# Editing an antibody against a DUF4142 domain-containing protein

The target was a DUF4142 domain-containing protein from a Bacteroidota bacterium.

Target sequence: MIRAAKNSLVILFFAGSFFQSCKQNDVYAANVKALDSLSGAVNSLIKEDAKTDTVILAKAISRFNQYKQFVQQNVKDTLTKTEADFLQQFYASGNSLQNFELNRKSVKARINLINSQIDKLKQDAKNNSISEEKLIEFTNTEKKEATNLIDAGHKQQQLFYTDLQEFKTALKAVEELIKARNNGQLPTVIKDTLSL

Starting antibody Fv, numbered sequentially along each chain: VH: EVQLVESGGGLVQPGGSLRLSCAASGFTLSSYYTHWVRQAPGKGLEWVAYINAFNGKTYYADSVKGRFTISADTSKNTAYLQMNSLRAEDTAVYYCARGHGNGGDARFSMGYWGQGTLVTVSS VL: DIQMTQSPSSLSASVGDRVTITCRASQSIGTILAWYQQKPGKAPKLLIYSDDKLQSGVPSRFSGSRSGTDFTLTISSLQPEDFATYYCQQFNDRSGITFGQGTKVEIK

All structures and binding changes here came from a computational model that scored predicted interfaces, and none was measured.

## Round 1: heavy-chain Ser30Arg/Asn52Phe

For Ser30Arg/Asn52Phe, the computed result was tighter binding. In CDR-H1, Ser30 had only grazed target Asp85 and Gln89, whereas the longer, positive arginine formed a salt bridge with Asp85 and leaned on Phe86. In CDR-H2, position 52 traded a hydrogen bond to target Glu166 for packing against it. Light-chain Ile32 lost its contact with target Gln158. The two edits shared the credit, and this variant became the parent for further editing.

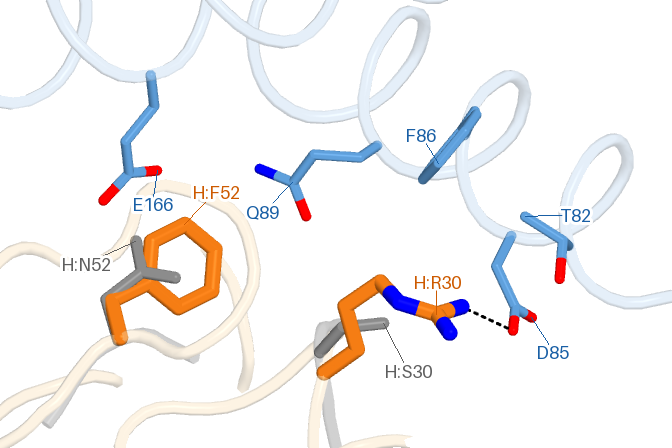
Heavy-chain Ser30Arg/Asn52Phe near target Asp85, Phe86, Gln89 and Glu166, with old side chains gray, new ones orange and target residues blue. Dashes in these pictures mark polar contacts in a single prediction; some don't hold up in repeat predictions, and the text doesn't count them.

## Round 2: heavy-chain Phe54Tyr/light-chain Asp51Gln

The Phe54Tyr/Asp51Gln variant was expected to bind far less tightly than the parent, and could not be placed reliably on the target. Phe54, in CDR-H2, had nestled against target Phe86, Gln89, Thr169 and Ala170, while Asp51, in CDR-L2, had just brushed target Lys155. Either a hydroxyl in a largely nonpolar patch or the lost negative charge could have been responsible.

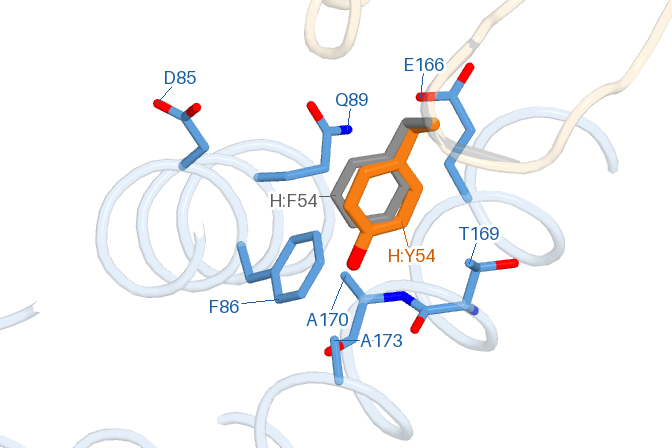
Heavy-chain Phe54Tyr, laid onto the parent's pose, near target Phe86, Gln89, Thr169 and Ala170.

## Round 3: heavy-chain Arg107Pro

Arg107Pro made predicted binding much weaker and left the pose uncertain. This CDR-H3 arginine had formed salt bridges with target Asp163 and Glu166. Proline offered no charge to that acidic pair and may also have distorted the loop.

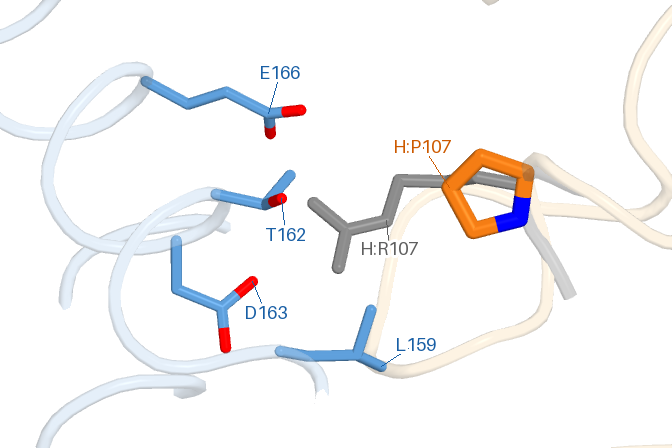
Heavy-chain Arg107Pro, laid onto the parent's pose, near target Asp163 and Glu166.

## Round 4: heavy-chain Ser31Lys

Scoring Ser31Lys suggested much poorer binding, with no dependable pose. Ser31, in CDR-H1, had made only faint contact with target Gln89. A lysine might have seemed a good partner for nearby target Asp85, and the contacts did not explain the loss.

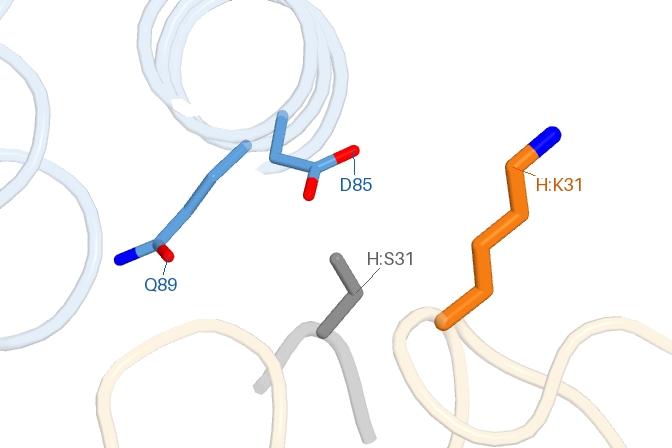
Heavy-chain Ser31Lys near target Asp85 and Gln89.

## Round 5: heavy-chain Ser31Ile

Ser31Ile was a probable improvement on the target. Where serine had hardly reached the surface, isoleucine packed against target Asp85 and Gln88. Polar side chains have carbon stems that can support such packing, so this site apparently preferred a branched, nonpolar residue to another charge. The variant became the parent.

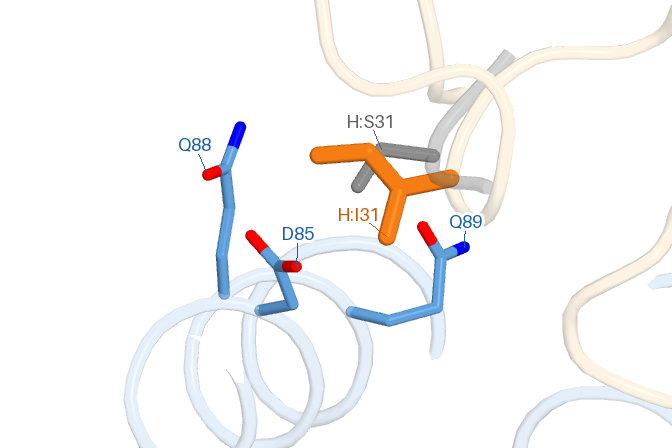
Heavy-chain Ser31Ile near target Asp85, Gln88 and Gln89.

## Round 6: heavy-chain Phe52Asn/light-chain Ile32Asp

The Phe52Asn/Ile32Asp variant showed a large loss of predicted affinity, and its placement was unresolved. Phe52 had rested on target Gln89 and Glu166, and Ile32, in CDR-L1, on target Lys155 and Gln158. Both edits replaced nonpolar packing surface with a small polar group, so neither could be blamed alone.

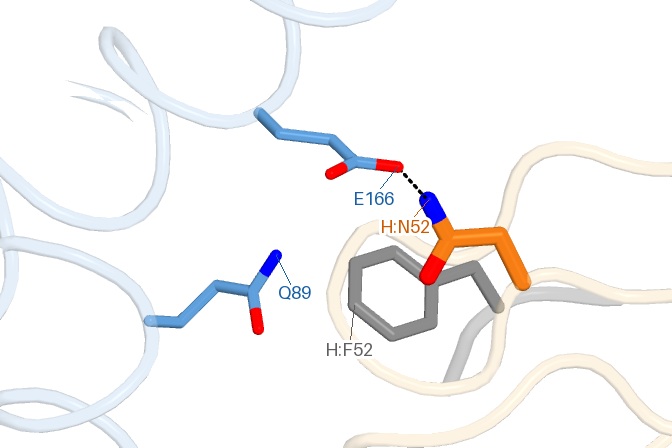
Heavy-chain Phe52Asn near target Gln89 and Glu166.

## Round 7: heavy-chain Gly104Tyr

For Gly104Tyr, computed binding was far weaker, and no trustworthy complex emerged. Gly104, in CDR-H3, had hydrogen-bonded through its backbone to target Ser96. That close approach may have left no room for a ring, or required a backbone shape that glycine adopts most easily.

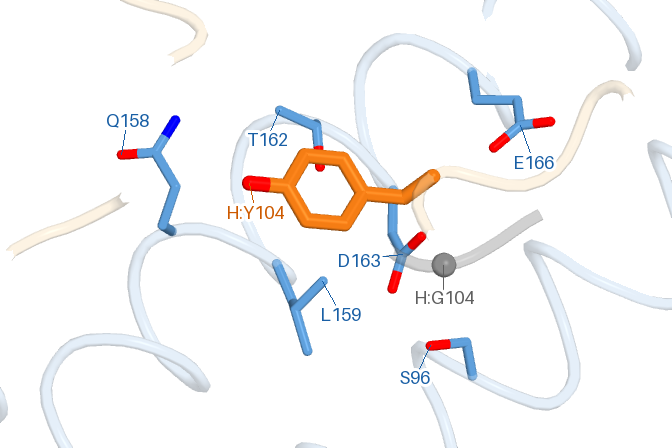
Heavy-chain Gly104Tyr near target Ser96, Leu159, Thr162 and Asp163.

## Round 8: heavy-chain Tyr33Ser/light-chain Arg94Asn

The Tyr33Ser/Arg94Asn variant was expected to bind much less tightly than the parent, and its orientation was unclear. Tyr33, in CDR-H1, had hydrogen-bonded to target Glu166, probably beyond the reach of serine. Arg94, in CDR-L3, had no consistent target contact. That made the tyrosine the likelier cause, though the pair could not prove it.

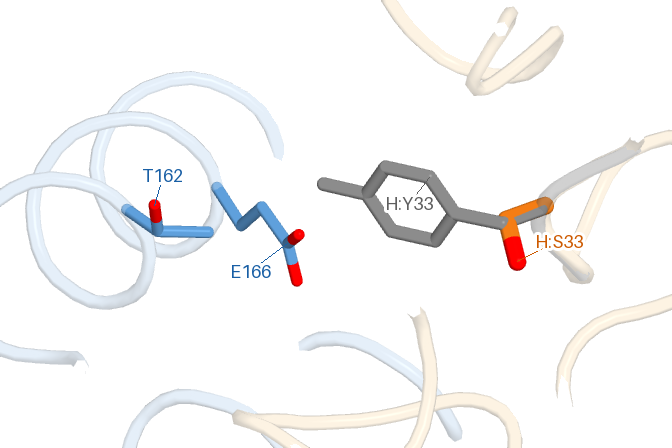
Heavy-chain Tyr33Ser, laid onto the parent's pose, near target Thr162 and Glu166.

## Round 9: heavy-chain Phe52Gln

Phe52Gln weakened predicted binding. The phenyl ring had packed against target Gln89 and Glu166, which glutamine only skimmed. Light-chain Gly30 gained backbone hydrogen bonds to target Asp151 and Gln158, and light-chain Asp93 swapped its bond to target Thr162 for a backbone bond to Gln158, but these did not compensate. This single edit suggested that the ring's broad face mattered.

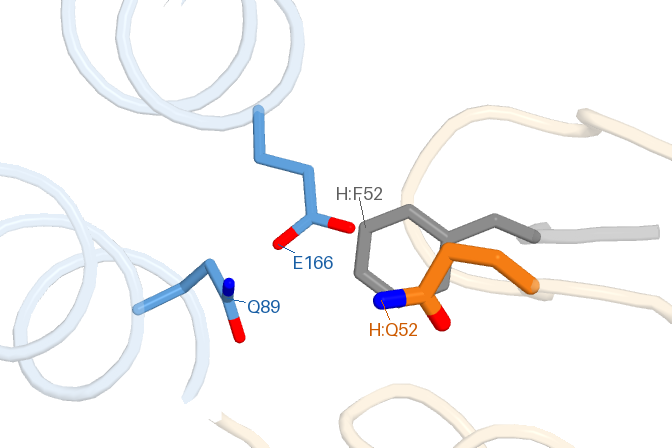
Heavy-chain Phe52Gln near target Gln89 and Glu166.

## Round 10: light-chain Ser28Asn

Scoring Ser28Asn suggested essentially unchanged binding. Ser28, in CDR-L1, had hydrogen-bonded to and packed against target His154, while asparagine bonded to target Asp151 instead. Light-chain Gly30, Asn92 and Asp93 gained hydrogen bonds to target Gln158, but neighboring Ile29 slipped off His154. The exchanges seemed to cancel, and the parent was kept.

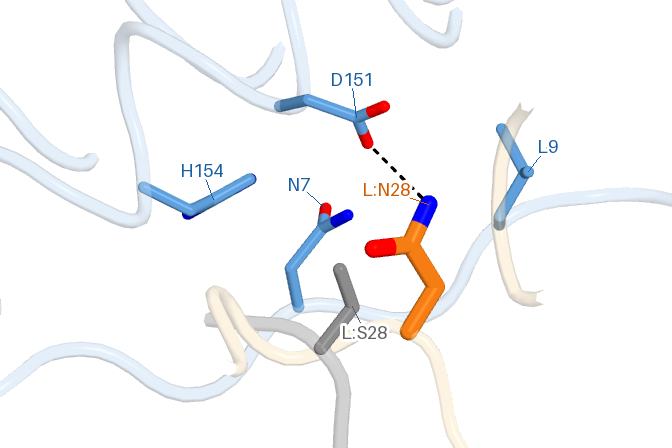
Light-chain Ser28Asn near target Asp151 and His154.

## Round 11: heavy-chain Arg107Tyr/Phe108Trp

Arg107Tyr/Phe108Trp was a probable severe impairment, with no credible docking. Neutral tyrosine could not reproduce the salt bridges to target Asp163 and Glu166. Phe108, also in CDR-H3, had lightly touched target Leu159 and Thr162, and the effect of enlarging it could not be separated from the lost charge.

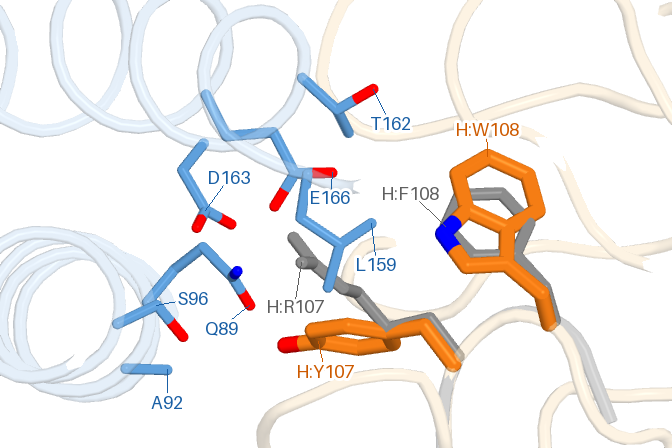
Heavy-chain Arg107Tyr/Phe108Trp, laid onto the parent's pose, near target Leu159, Thr162, Asp163 and Glu166.

## Round 12: heavy-chain Phe54Trp

The Phe54Trp variant roughly matched the parent in predicted affinity and was not carried forward. Tryptophan kept the packing on target Phe86, Gln89, Thr169 and Ala170, extended it to Glu166 and Ala173, and hydrogen-bonded to the Glu166 backbone. Heavy-chain Asn102 gained a hydrogen bond to target Gln89, while heavy-chain Phe52 lost its packing there. The patch evidently had room for a larger ring, so bulk alone was an unlikely explanation for round 2.

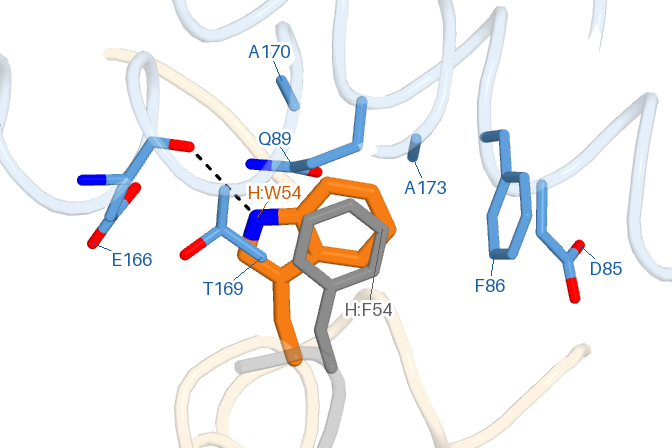
Heavy-chain Phe54Trp near target Phe86, Gln89, Glu166, Thr169, Ala170 and Ala173.

## Round 13: heavy-chain Arg107Lys

For Arg107Lys, computed binding was weaker, although lysine still formed salt bridges with target Asp163 and Glu166. Light-chain Asp93 again exchanged its bond to target Thr162 for a backbone bond to Gln158. Keeping the charge seemed to limit the damage, but arginine's broad guanidinium group probably spanned the acidic pair better than lysine's amine.

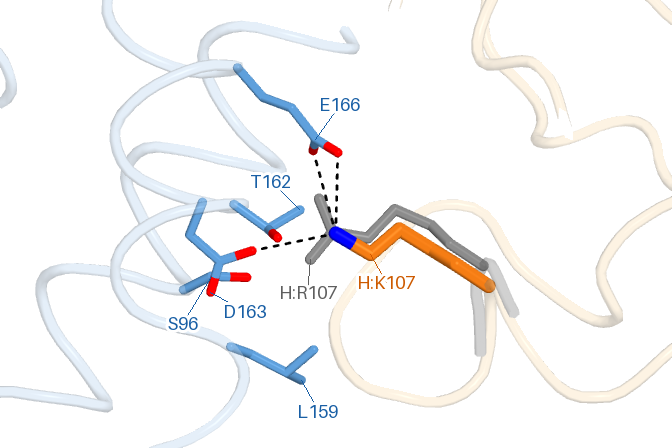
Heavy-chain Arg107Lys near target Asp163 and Glu166.

## Round 14: heavy-chain Arg107Gly

The Arg107Gly variant was expected to bind far less tightly than the parent. Glycine made no lasting target contact, the salt bridges to target Asp163 and Glu166 vanished, and the antibody shifted position. Since flexible glycine and rigid proline both fared badly, the missing charged side chain was the simplest common explanation.

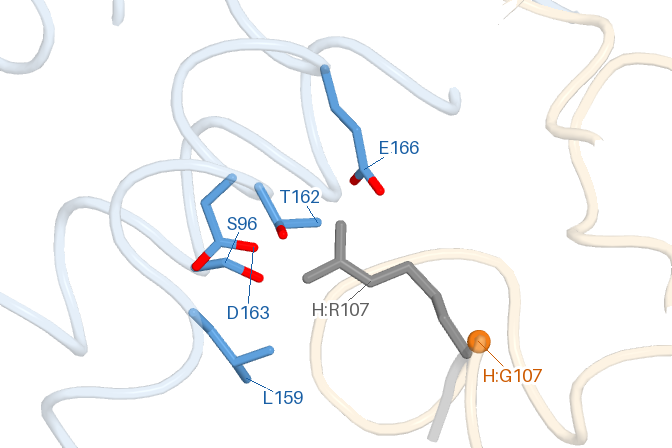
Heavy-chain Arg107Gly near target Asp163 and Glu166.

## Round 15: heavy-chain Tyr33Val

Tyr33Val made predicted binding weaker. Short and lacking a hydroxyl, valine lost the hydrogen bond to target Glu166 and found no steady contact in its place. This supported a role for the tyrosine, without separating its ring from its hydroxyl.

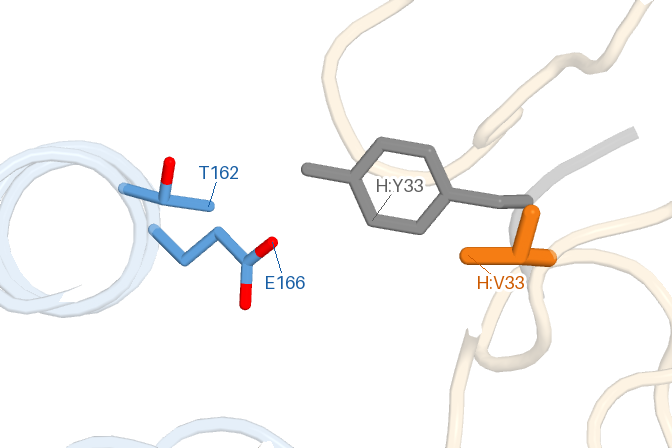
Heavy-chain Tyr33Val near target Thr162 and Glu166.

## Round 16: light-chain Asp93Gly

Scoring Asp93Gly suggested better binding. Asp93, in CDR-L3, had packed on target Gln158 and hydrogen-bonded to Thr162. Glycine instead bonded to Gln158 through its backbone, and light-chain Gly30 gained a similar bond. Such bonds had appeared in rounds 9 and 10 without a net benefit, so removing a negative charge near an acidic helix, or relaxing the loop, may also have contributed. The variant became the parent.

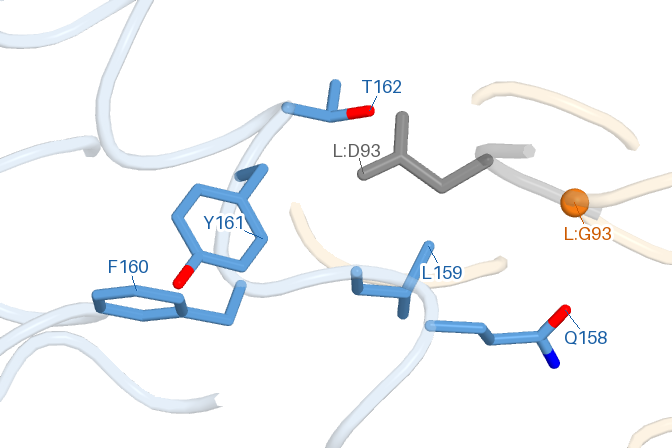
Light-chain Asp93Gly near target Gln158 and Thr162.

## Round 17: heavy-chain Tyr33Phe/Arg107Ser

Tyr33Phe/Arg107Ser was a probable major impairment, and no convincing pose was found. Phenylalanine lacked the hydroxyl that had bonded to target Glu166, and serine lacked the charge that had paired with both Asp163 and Glu166. Losing the arginine alone had already been very costly, so the hydroxyl's own worth remained unknown.

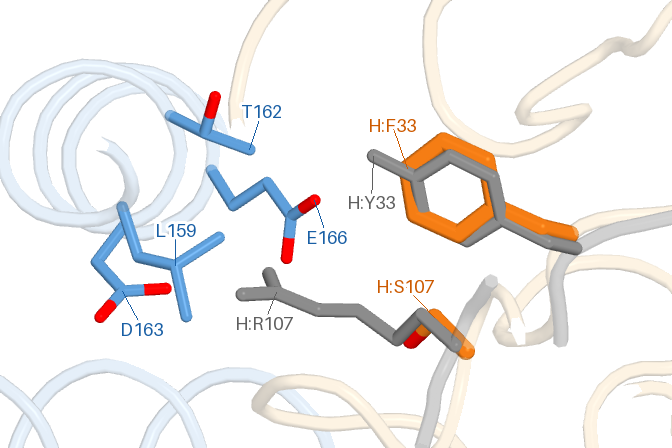
Heavy-chain Tyr33Phe/Arg107Ser, laid onto the parent's pose, near target Asp163 and Glu166.

## What this target wants from a binder

The best design was the round 16 parent, carrying heavy-chain Ser30Arg/Ser31Ile/Asn52Phe and light-chain Asp93Gly. It was predicted to bind far better than the starting antibody, with a confidently modelled interface on the target's helices.

Final sequence: VH: EVQLVESGGGLVQPGGSLRLSCAASGFTLRIYYTHWVRQAPGKGLEWVAYIFAFNGKTYYADSVKGRFTISADTSKNTAYLQMNSLRAEDTAVYYCARGHGNGGDARFSMGYWGQGTLVTVSS VL: DIQMTQSPSSLSASVGDRVTITCRASQSIGTILAWYQQKPGKAPKLLIYSDDKLQSGVPSRFSGSRSGTDFTLTISSLQPEDFATYYCQQFNGRSGITFGQGTKVEIK

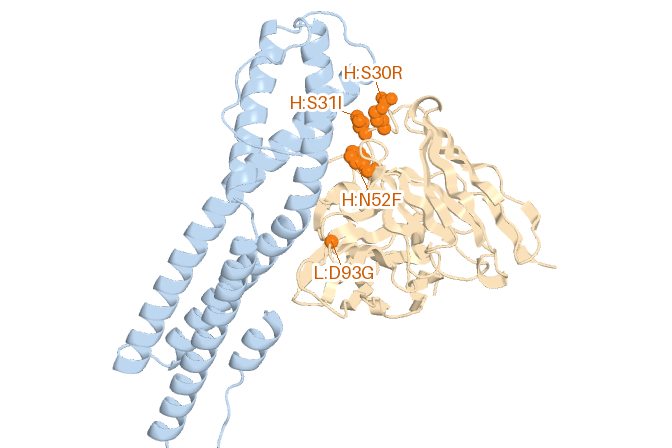
The whole final complex, with the target pale blue, the antibody pale orange and side chains that differ from the start as orange spheres.

Most clearly, the predictions favored meeting target Asp163 and Glu166 with arginine at heavy-chain 107, supported by tyrosine at heavy-chain 33. They favored nonpolar packing nearby: isoleucine at heavy-chain 31 against target Asp85 and Gln88, phenylalanine at 52 against Gln89 and Glu166, and phenylalanine or tryptophan at 54 on the Phe86, Thr169 and Ala170 patch. Heavy-chain Arg30 complemented target Asp85, although it was never tested alone.

Glycine was favored at heavy-chain 104 and light-chain 93, the latter joining light-chain Gly30 in backbone bonds to target Gln158. The final model also paired light-chain Asp51, Arg66 and Arg94 with target Lys155, Asp151 and Glu48, respectively, but no single edit tested those salt bridges.

In the heavy chain, the predictions argued against replacing Arg107, even with lysine, and against lysine at 31, valine at 33, glutamine at 52 and tyrosine at 104. Extra contacts alone did not assure a predicted gain when other contacts were lost in exchange.